Designing a minibinder against ClpC1

The target is the ATP-dependent Clp protease ATP-binding subunit ClpC1 from Micrococcaceae.

Target sequence: MFERFASDTRRIVGYAMDEARDSGDRRLGTEHLLLGALHEPTATGVLGVTLQQAHAAAACLDAAALQAVGLSVAGFEPTSKPAPGRKPPFSSGAKAVMATMVHRATRQHAKEITTADLLLSLLEREEQDPVTALLAAMNVDRDAVRQRLAAPL

Starting binder: MSRRERDARRREYEARIAELISRLEEMRRSGDADPDEVFRLFREMLFYLRRLGDPRLMERILRYLRRAFSELGGSREFRDLIREFEEYLDRR

Predicted structure:
Amino acid sequence: MFERFASDTRRIVGYAMDEARDSGDRRLGTEHLLLGALHEPTATGVLGVTLQQAHAAAACLDAAALQAVGLSVAGFEPTSKPAPGRKPPFSSGAKAVMATMVHRATRQHAKEITTADLLLSLLEREEQDPVTALLAAMNVDRDAVRQRLAAPL
Amino acid sequence: MSRRERDARRREYEARIAELISRLEEMRRSGDADPDEVFRLFREMLFYLRRLGDPRLMERILRYLRRAFSELGGSREFRDLIREFEEYLDRR
Repeated sequence: MFERFASDTRRIVGYAMDEARDSGDRRLGTEHLLLGALHEPTATGVLGVTLQQAHAAAACLDAAALQAVGLSVAGFEPTSKPAPGRKPPFSSGAKAVMATMVHRATRQHAKEITTADLLLSLLEREEQDPVTALLAAMNVDRDAVRQRLAAPL
Repeated sequence: MSRRERDARRREYEARIAELISRLEEMRRSGDADPDEVFRLFREMLFYLRRLGDPRLMERILRYLRRAFSELGGSREFRDLIREFEEYLDRR
């Protein structure tokens, strides 16, 4: 699967793995793919936000959701270090993003699967998807980003 | 369904989950949690979480349940319930 990825796209998947491990999440989700992408200047340039802004927004979303059900953030910090070499499996949403990236590149007869394919696939997620909530929390204009990514030349 | 109706349903389901968590915390503080009641509350909570469609919240609640009720980890029913949450998250 990953051998068709451009080098920066492959790095982004590796960064997403690190983000999932560091948060203590059981699955690598769509939000981790976005966080991974924001390690690369192409993605920060296109999205208009920094990795630091994304981490802050994610923390705020978690705090708000937990408060809505009567839980505090303090009880949800990772309690143990991840096992070395353990790779969290992809969530179904993250798998769908990966599949969409491949289908887009294949339909376009592209030689490589690019960061643009990843970002466009993330932008296609449904309203309730974790990545969509994260983009909204950062006030990312999804249509403007989509236009920048679709522009030739 | 209108945006106002979706928001009202979300708030209602969040309130139901908060009630269930409050009951679970009372049982945990007592140190004498009835496993059958705990499992019943977990199943009811899963019902609301699935309808919210918020996998991030479900992941956080799953982490809470595993930590708060770790003493039930030897129970087959507890492991099966945790697996139900995990399988739902895998599809999301």

All structures and binding outcomes here come from computation, not from laboratory measurement.

Q: Binder Glu59 lies against target Arg26, near the like-charged Asp25. Binder Tyr64 rests on target Leu71 and Phe76, and the binder's terminal Arg92 hydrogen-bonds to target Ser92 and Gly93. What does Glu59→Arg/Tyr64→His/Arg92→His do?

A: It ranks lower than the start, and no reliable complex emerges. The smaller, more polar histidine may cover Leu71 and Phe76 poorly, but the substitutions cannot be judged separately.

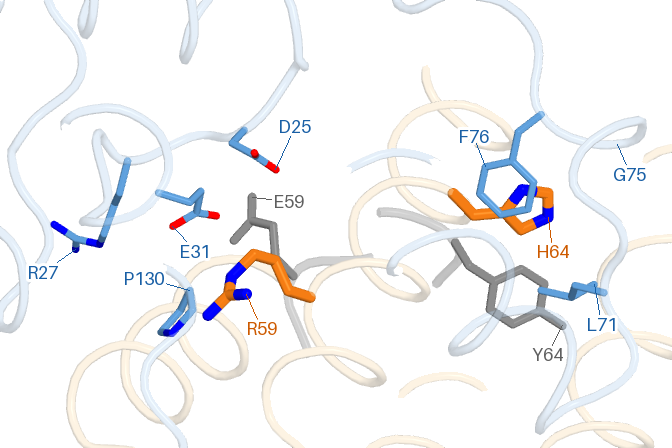
Glu59→Arg and Tyr64→His near target Asp25, Leu71 and Phe76, with old side chains gray, new ones orange and target residues blue. Dashes in these pictures mark polar contacts in a single prediction; the text counts only contacts that most of the models share.

Q: Binder Glu14 lies on target Ala68 and Val69, Leu52 has no stable contact, and Arg60 forms salt bridges with target Asp25 and Asp62. How does Glu14→Leu/Leu52→Thr/Arg60→Asp fare?

A: Computed binding goes down sharply, and the placement is uncertain. A likely cause is repulsion between the new aspartate and the target's acidic side chains.

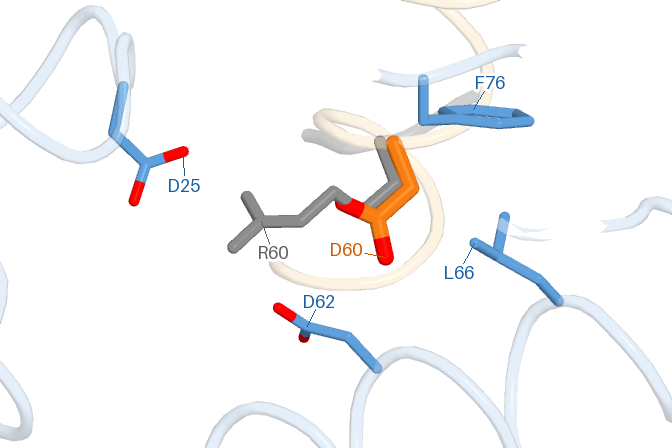
Arg60→Asp with target Asp25, Asp62, Leu66 and Phe76.

Q: Ile21, in the binder's first helix, touches target Val69 and Leu71, while the backbone of binder Arg91 bonds to target Ser92. What about Ile21→Val/Arg91→Leu?

A: Predicted affinity is higher, and this mutant becomes the current lead. Val21 keeps Leu71, Leu91 only grazes Ser92, and binder Arg60 leaves target Phe76. These thinner contacts do not explain the gain.

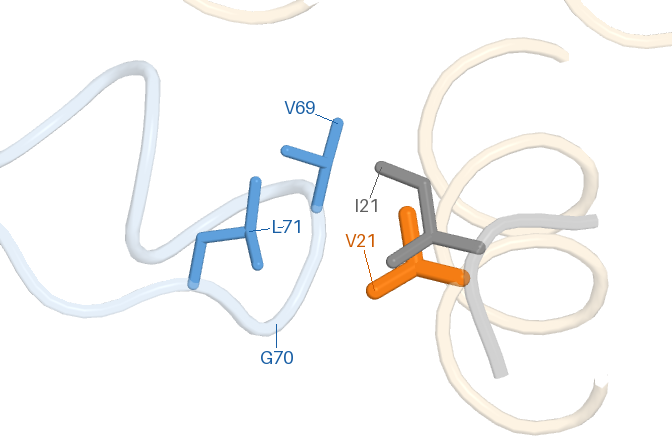
Ile21→Val beside target Val69 and Leu71.

Q: Like Glu14, binder Ala18 sits against target Val69, whereas binder Glu87 has no lasting contact. Where does Glu14→Leu/Ala18→Ser/Glu87→Asp rank?

A: It ranks lower than the current lead, with no trustworthy binding position. Serine's hydroxyl may be poorly suited to the nonpolar face of Val69.

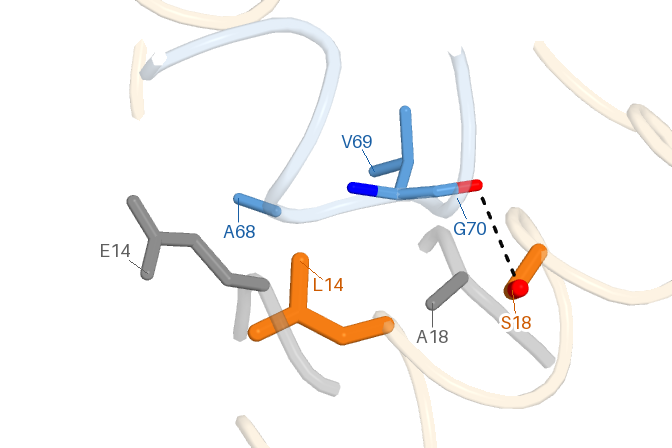
Ala18→Ser and Glu14→Leu near target Ala68 and Val69.

Q: In the binder's third helix, Glu59 touches target Asp25 and Arg26, and Arg60 pairs with Asp25 and Asp62. Binder Arg63 pairs with Asp25 and bonds to the target backbone at Ser23 and Gly24. What follows from Glu59→Trp/Arg60→Lys/Arg63→Val?

A: Computed binding goes down. Trp59 lies on Arg26 and bonds to the Gly24 backbone, and Lys60 keeps the Asp62 salt bridge, but Val63 loses its hold. Neither Lys60 nor Val63 pairs with Asp25, which plausibly contributes to the loss.

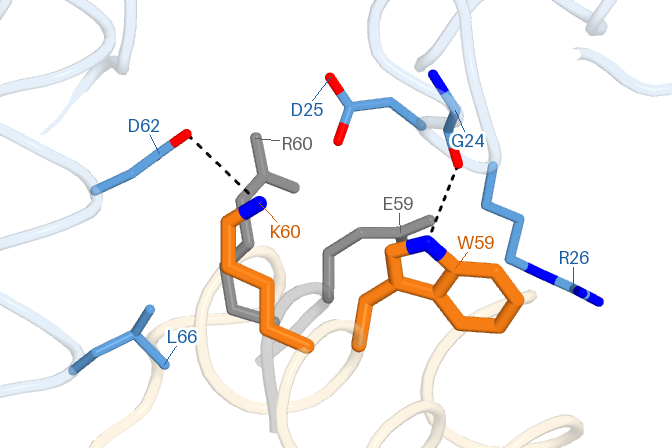
Arg60→Lys and Glu59→Trp with target Gly24, Arg26 and Asp62.

Q: Binder Arg56 forms salt bridges with target Asp25, Glu31 and Asp62 and touches Pro130. With Ala18 still facing target Val69, what does Ala18→Ser/Arg56→Asn do?

A: Predicted affinity is much lower, and the complex is poorly defined. Lost charge pairing could matter, though Ser18 has now appeared in both this decline and an earlier one.

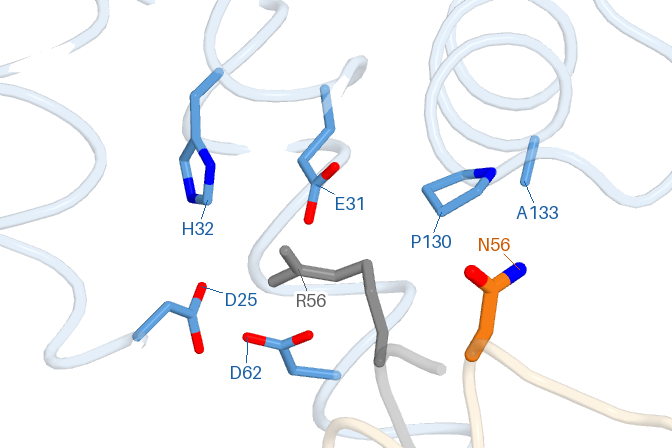
Arg56→Asn among target Asp25, Glu31, Asp62 and Pro130.

Q: Binder Leu89, in the fourth helix, only brushes target Arg26. What happens when it changes along with the alanine on Val69, in Ala18→Met/Leu89→Gln?

A: The mutant ranks far lower, with no dependable placement. Methionine is nonpolar but long, so position 18 may have room only for something small. Gln89 could also be responsible.

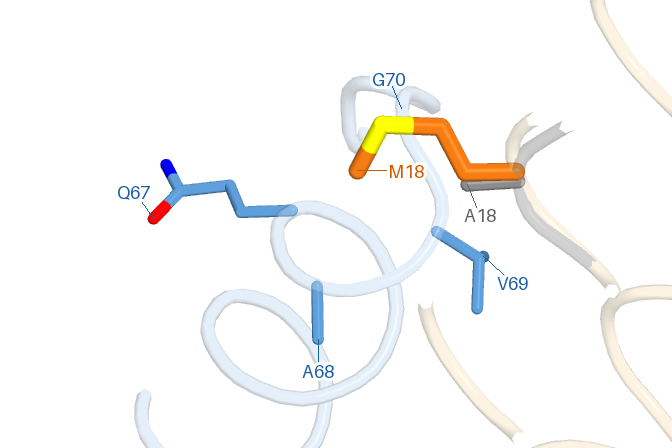
Ala18→Met against target Ala68, Val69 and Gly70.

Q: Binder Val38, in the second helix, makes no regular contact, and Glu14 still lies on target Ala68 and Val69. How does Glu14→Leu/Val38→Ala compare?

A: Computed binding is essentially unchanged, so the current lead stays. Leu14 just skims the same residues, Ala38 stays off the target, and binder Arg66 approaches the like-charged target Arg26. Leu14 seems tolerated, pointing suspicion at its earlier companions.

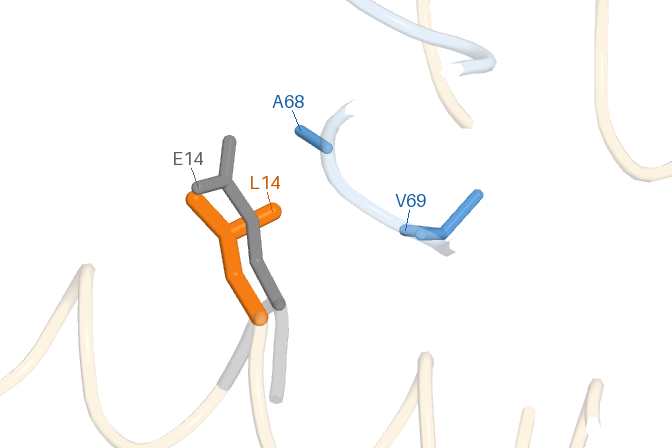
Glu14→Leu beside target Ala68 and Val69.

Q: Pro55 begins the binder's third helix and rests on target Pro130, while binder Ile82 has no consistent contact. What comes of Pro55→Leu/Ile82→Phe?

A: It ranks about level with the current lead. Leu55 grazes target Arg27, Phe82 gains no contact, and binder Asp90 loses its salt bridge to Arg27. The contact between the prolines appears dispensable.

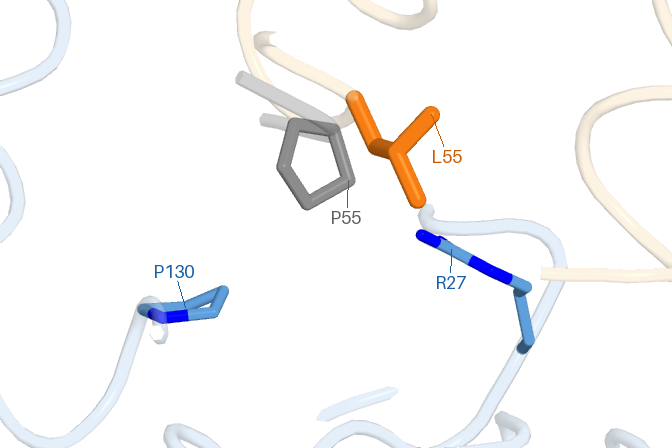
Pro55→Leu with target Arg27 and Pro130.

Q: Binder Leu20 has no firm contact, and Arg56 pairs with target Asp25, Glu31 and Asp62. What does Leu20→Arg/Arg56→Asn bring?

A: Predicted affinity holds roughly steady. Arg20 stays off the target, Asn56 hydrogen-bonds to Glu31, and binder Arg60 now lies against target Leu66. Arg56's salt bridges seem expendable, making Ser18 the likelier cause of the drop with Ala18→Ser/Arg56→Asn.

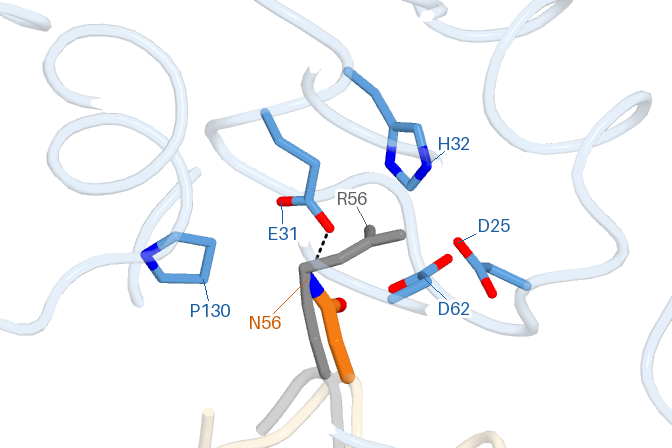
Arg56→Asn near target Asp25, Glu31 and Asp62.

Q: Binder Pro55 touches target Pro130, Arg56 holds the acidic cluster, and Glu59 sits by target Asp25 and Arg26. What does Pro55→Leu/Arg56→Asn/Glu59→Arg do?

A: Computed binding goes up, giving a new current lead. The binder shifts, and Gly53, Leu55, Asn56 and Arg59 all hydrogen-bond with target Gln128. Arg59 also lies on Pro130, while binder Arg60 gives up Asp25 and settles against target Leu61 and Ala65. Gripping the Gln128 loop and removing an acid near Asp25 may both help. Each substitution has appeared before without a gain, so the combination probably matters.

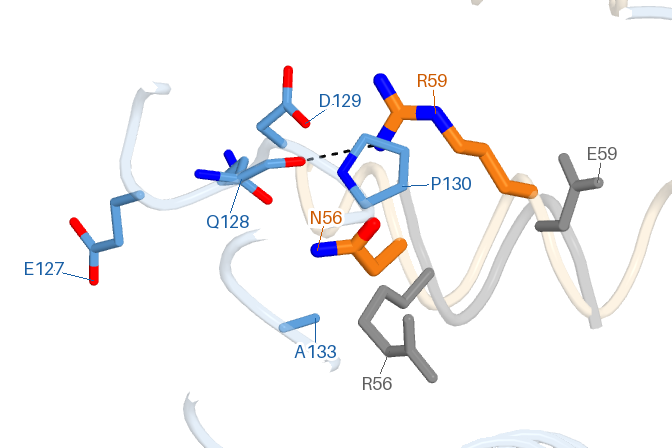
Arg56→Asn and Glu59→Arg by target Gln128 and Pro130, with the old binder laid onto the new pose.

Q: Binder Arg59 now holds target Gln128 and Pro130, and Arg63 pairs with target Asp25 and Asp62. How does Arg59→Trp/Arg63→His perform?

A: It ranks much lower, and its position cannot be modelled reliably. Histidine is shorter than arginine and mostly uncharged, so it probably cannot sustain those salt bridges. Trp59 may share the blame.

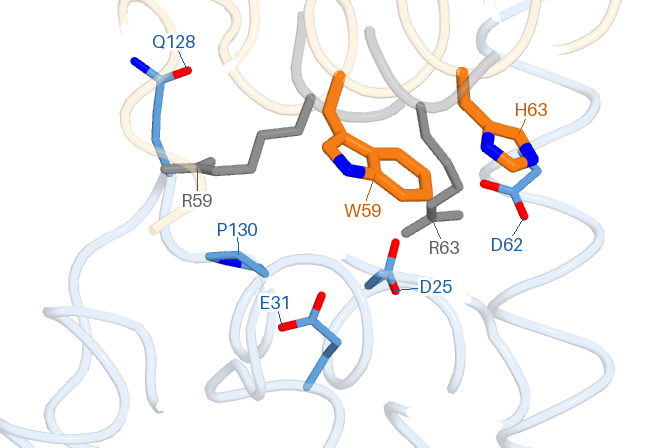
Arg63→His and Arg59→Trp near target Asp25, Asp62 and Gln128, with the mutant laid onto the earlier pose.

Q: Binder Glu14 no longer has a stable contact, and Glu86, in the fourth helix, pairs with target Arg26. What is the effect of Glu14→Leu/Glu86→Asp?

A: Predicted affinity is higher, and this becomes the current lead. Leu14 lightly touches target Ala68 and Val69, while Asp86 pairs with both Arg26 and Arg27. The shorter acid may sit better between the arginines, although its effect is not isolated.

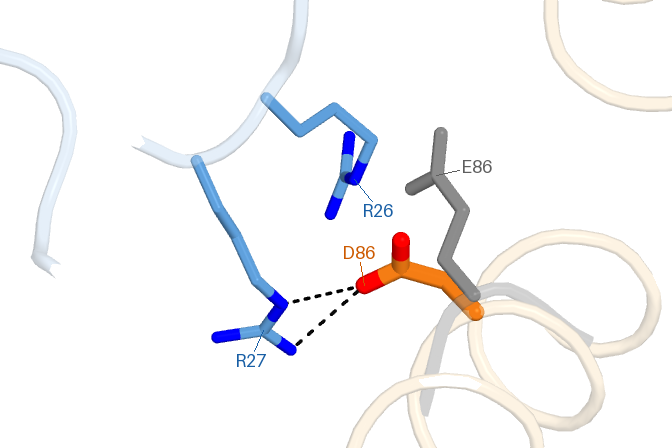
Glu86→Asp with target Arg26 and Arg27.

Q: Binder Leu57 rests on target Ala65, and Tyr64 covers target Leu66, Leu71 and Phe76. What about Leu57→Ile/Tyr64→Val?

A: Computed binding falls steeply. Ile57 only skims Ala65 and its neighbors, and Val64 keeps Leu66 and Phe76 but loses Leu71. New contacts from binder Val21, Glu25 and Arg28 do not compensate. The patch may need a large ring, and side chains branched near the backbone also suit helices less well.

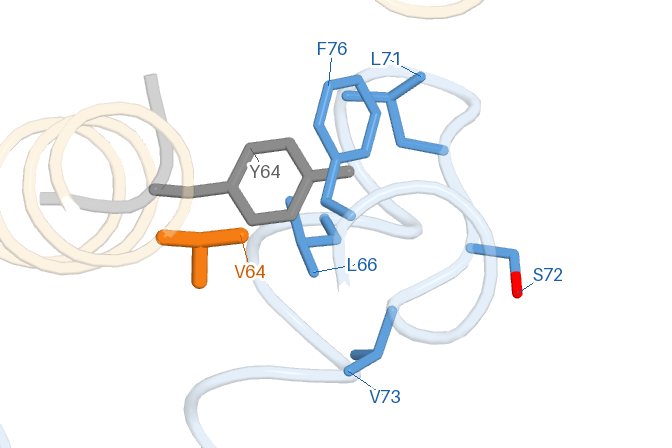
Tyr64→Val with target Leu66, Leu71 and Phe76.

Q: Binder Arg28 grazes target Phe76, and binder Arg92 grazes target Glu126. Where does Arg28→Met/Arg92→Tyr land?

A: Its rank is about the same, and it is not carried forward. Met28 settles on Phe76 and Tyr92 stays marginal, while binder Ala18 loses target Val69. Gains and losses may cancel.

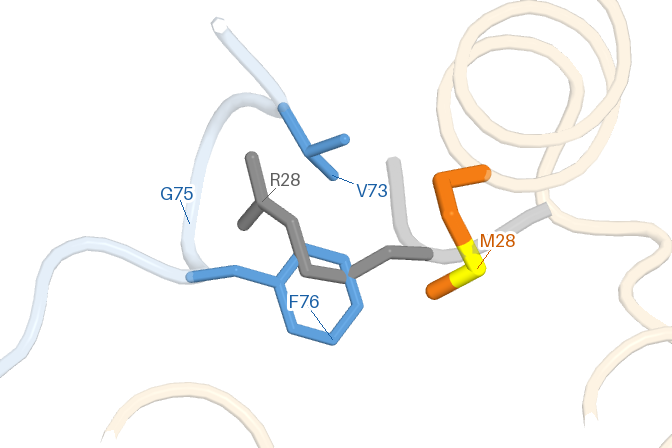
Arg28→Met near target Val73, Gly75 and Phe76.

The best design carries Glu14→Leu/Ile21→Val/Pro55→Leu/Arg56→Asn/Glu59→Arg/Glu86→Asp/Arg91→Leu. It ranks far higher than the start, and its interface is predicted with confidence.

Final binder: MSRRERDARRREYLARIAELVSRLEEMRRSGDADPDEVFRLFREMLFYLRRLGDLNLMRRILRYLRRAFSELGGSREFRDLIREFDEYLDLR

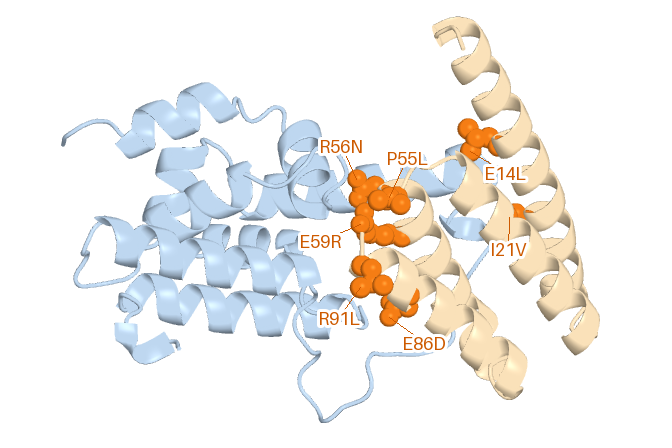
The final complex, with the target pale blue, the binder pale orange and substituted side chains as orange spheres.

The predictions favor nonpolar cover for target Ala65, Leu66, Val69, Leu71 and Phe76, supplied by binder Ile17, Val21, Leu57 and Ile61, a small Ala18 and an aromatic Tyr64. They favor arginines at binder positions 60 and 63 facing target Asp62 and Asp25, and aspartates at 86 and 90 facing target Arg26 and Arg27. Binder Leu55, Asn56 and Arg59 together hold the target's Gln128 loop.

Though always tested alongside other changes, the choices to avoid in these predictions are a polar or bulky residue at binder position 18, tryptophan at 59, an acid at 60, loss of arginine at 63 and a smaller side chain at 64.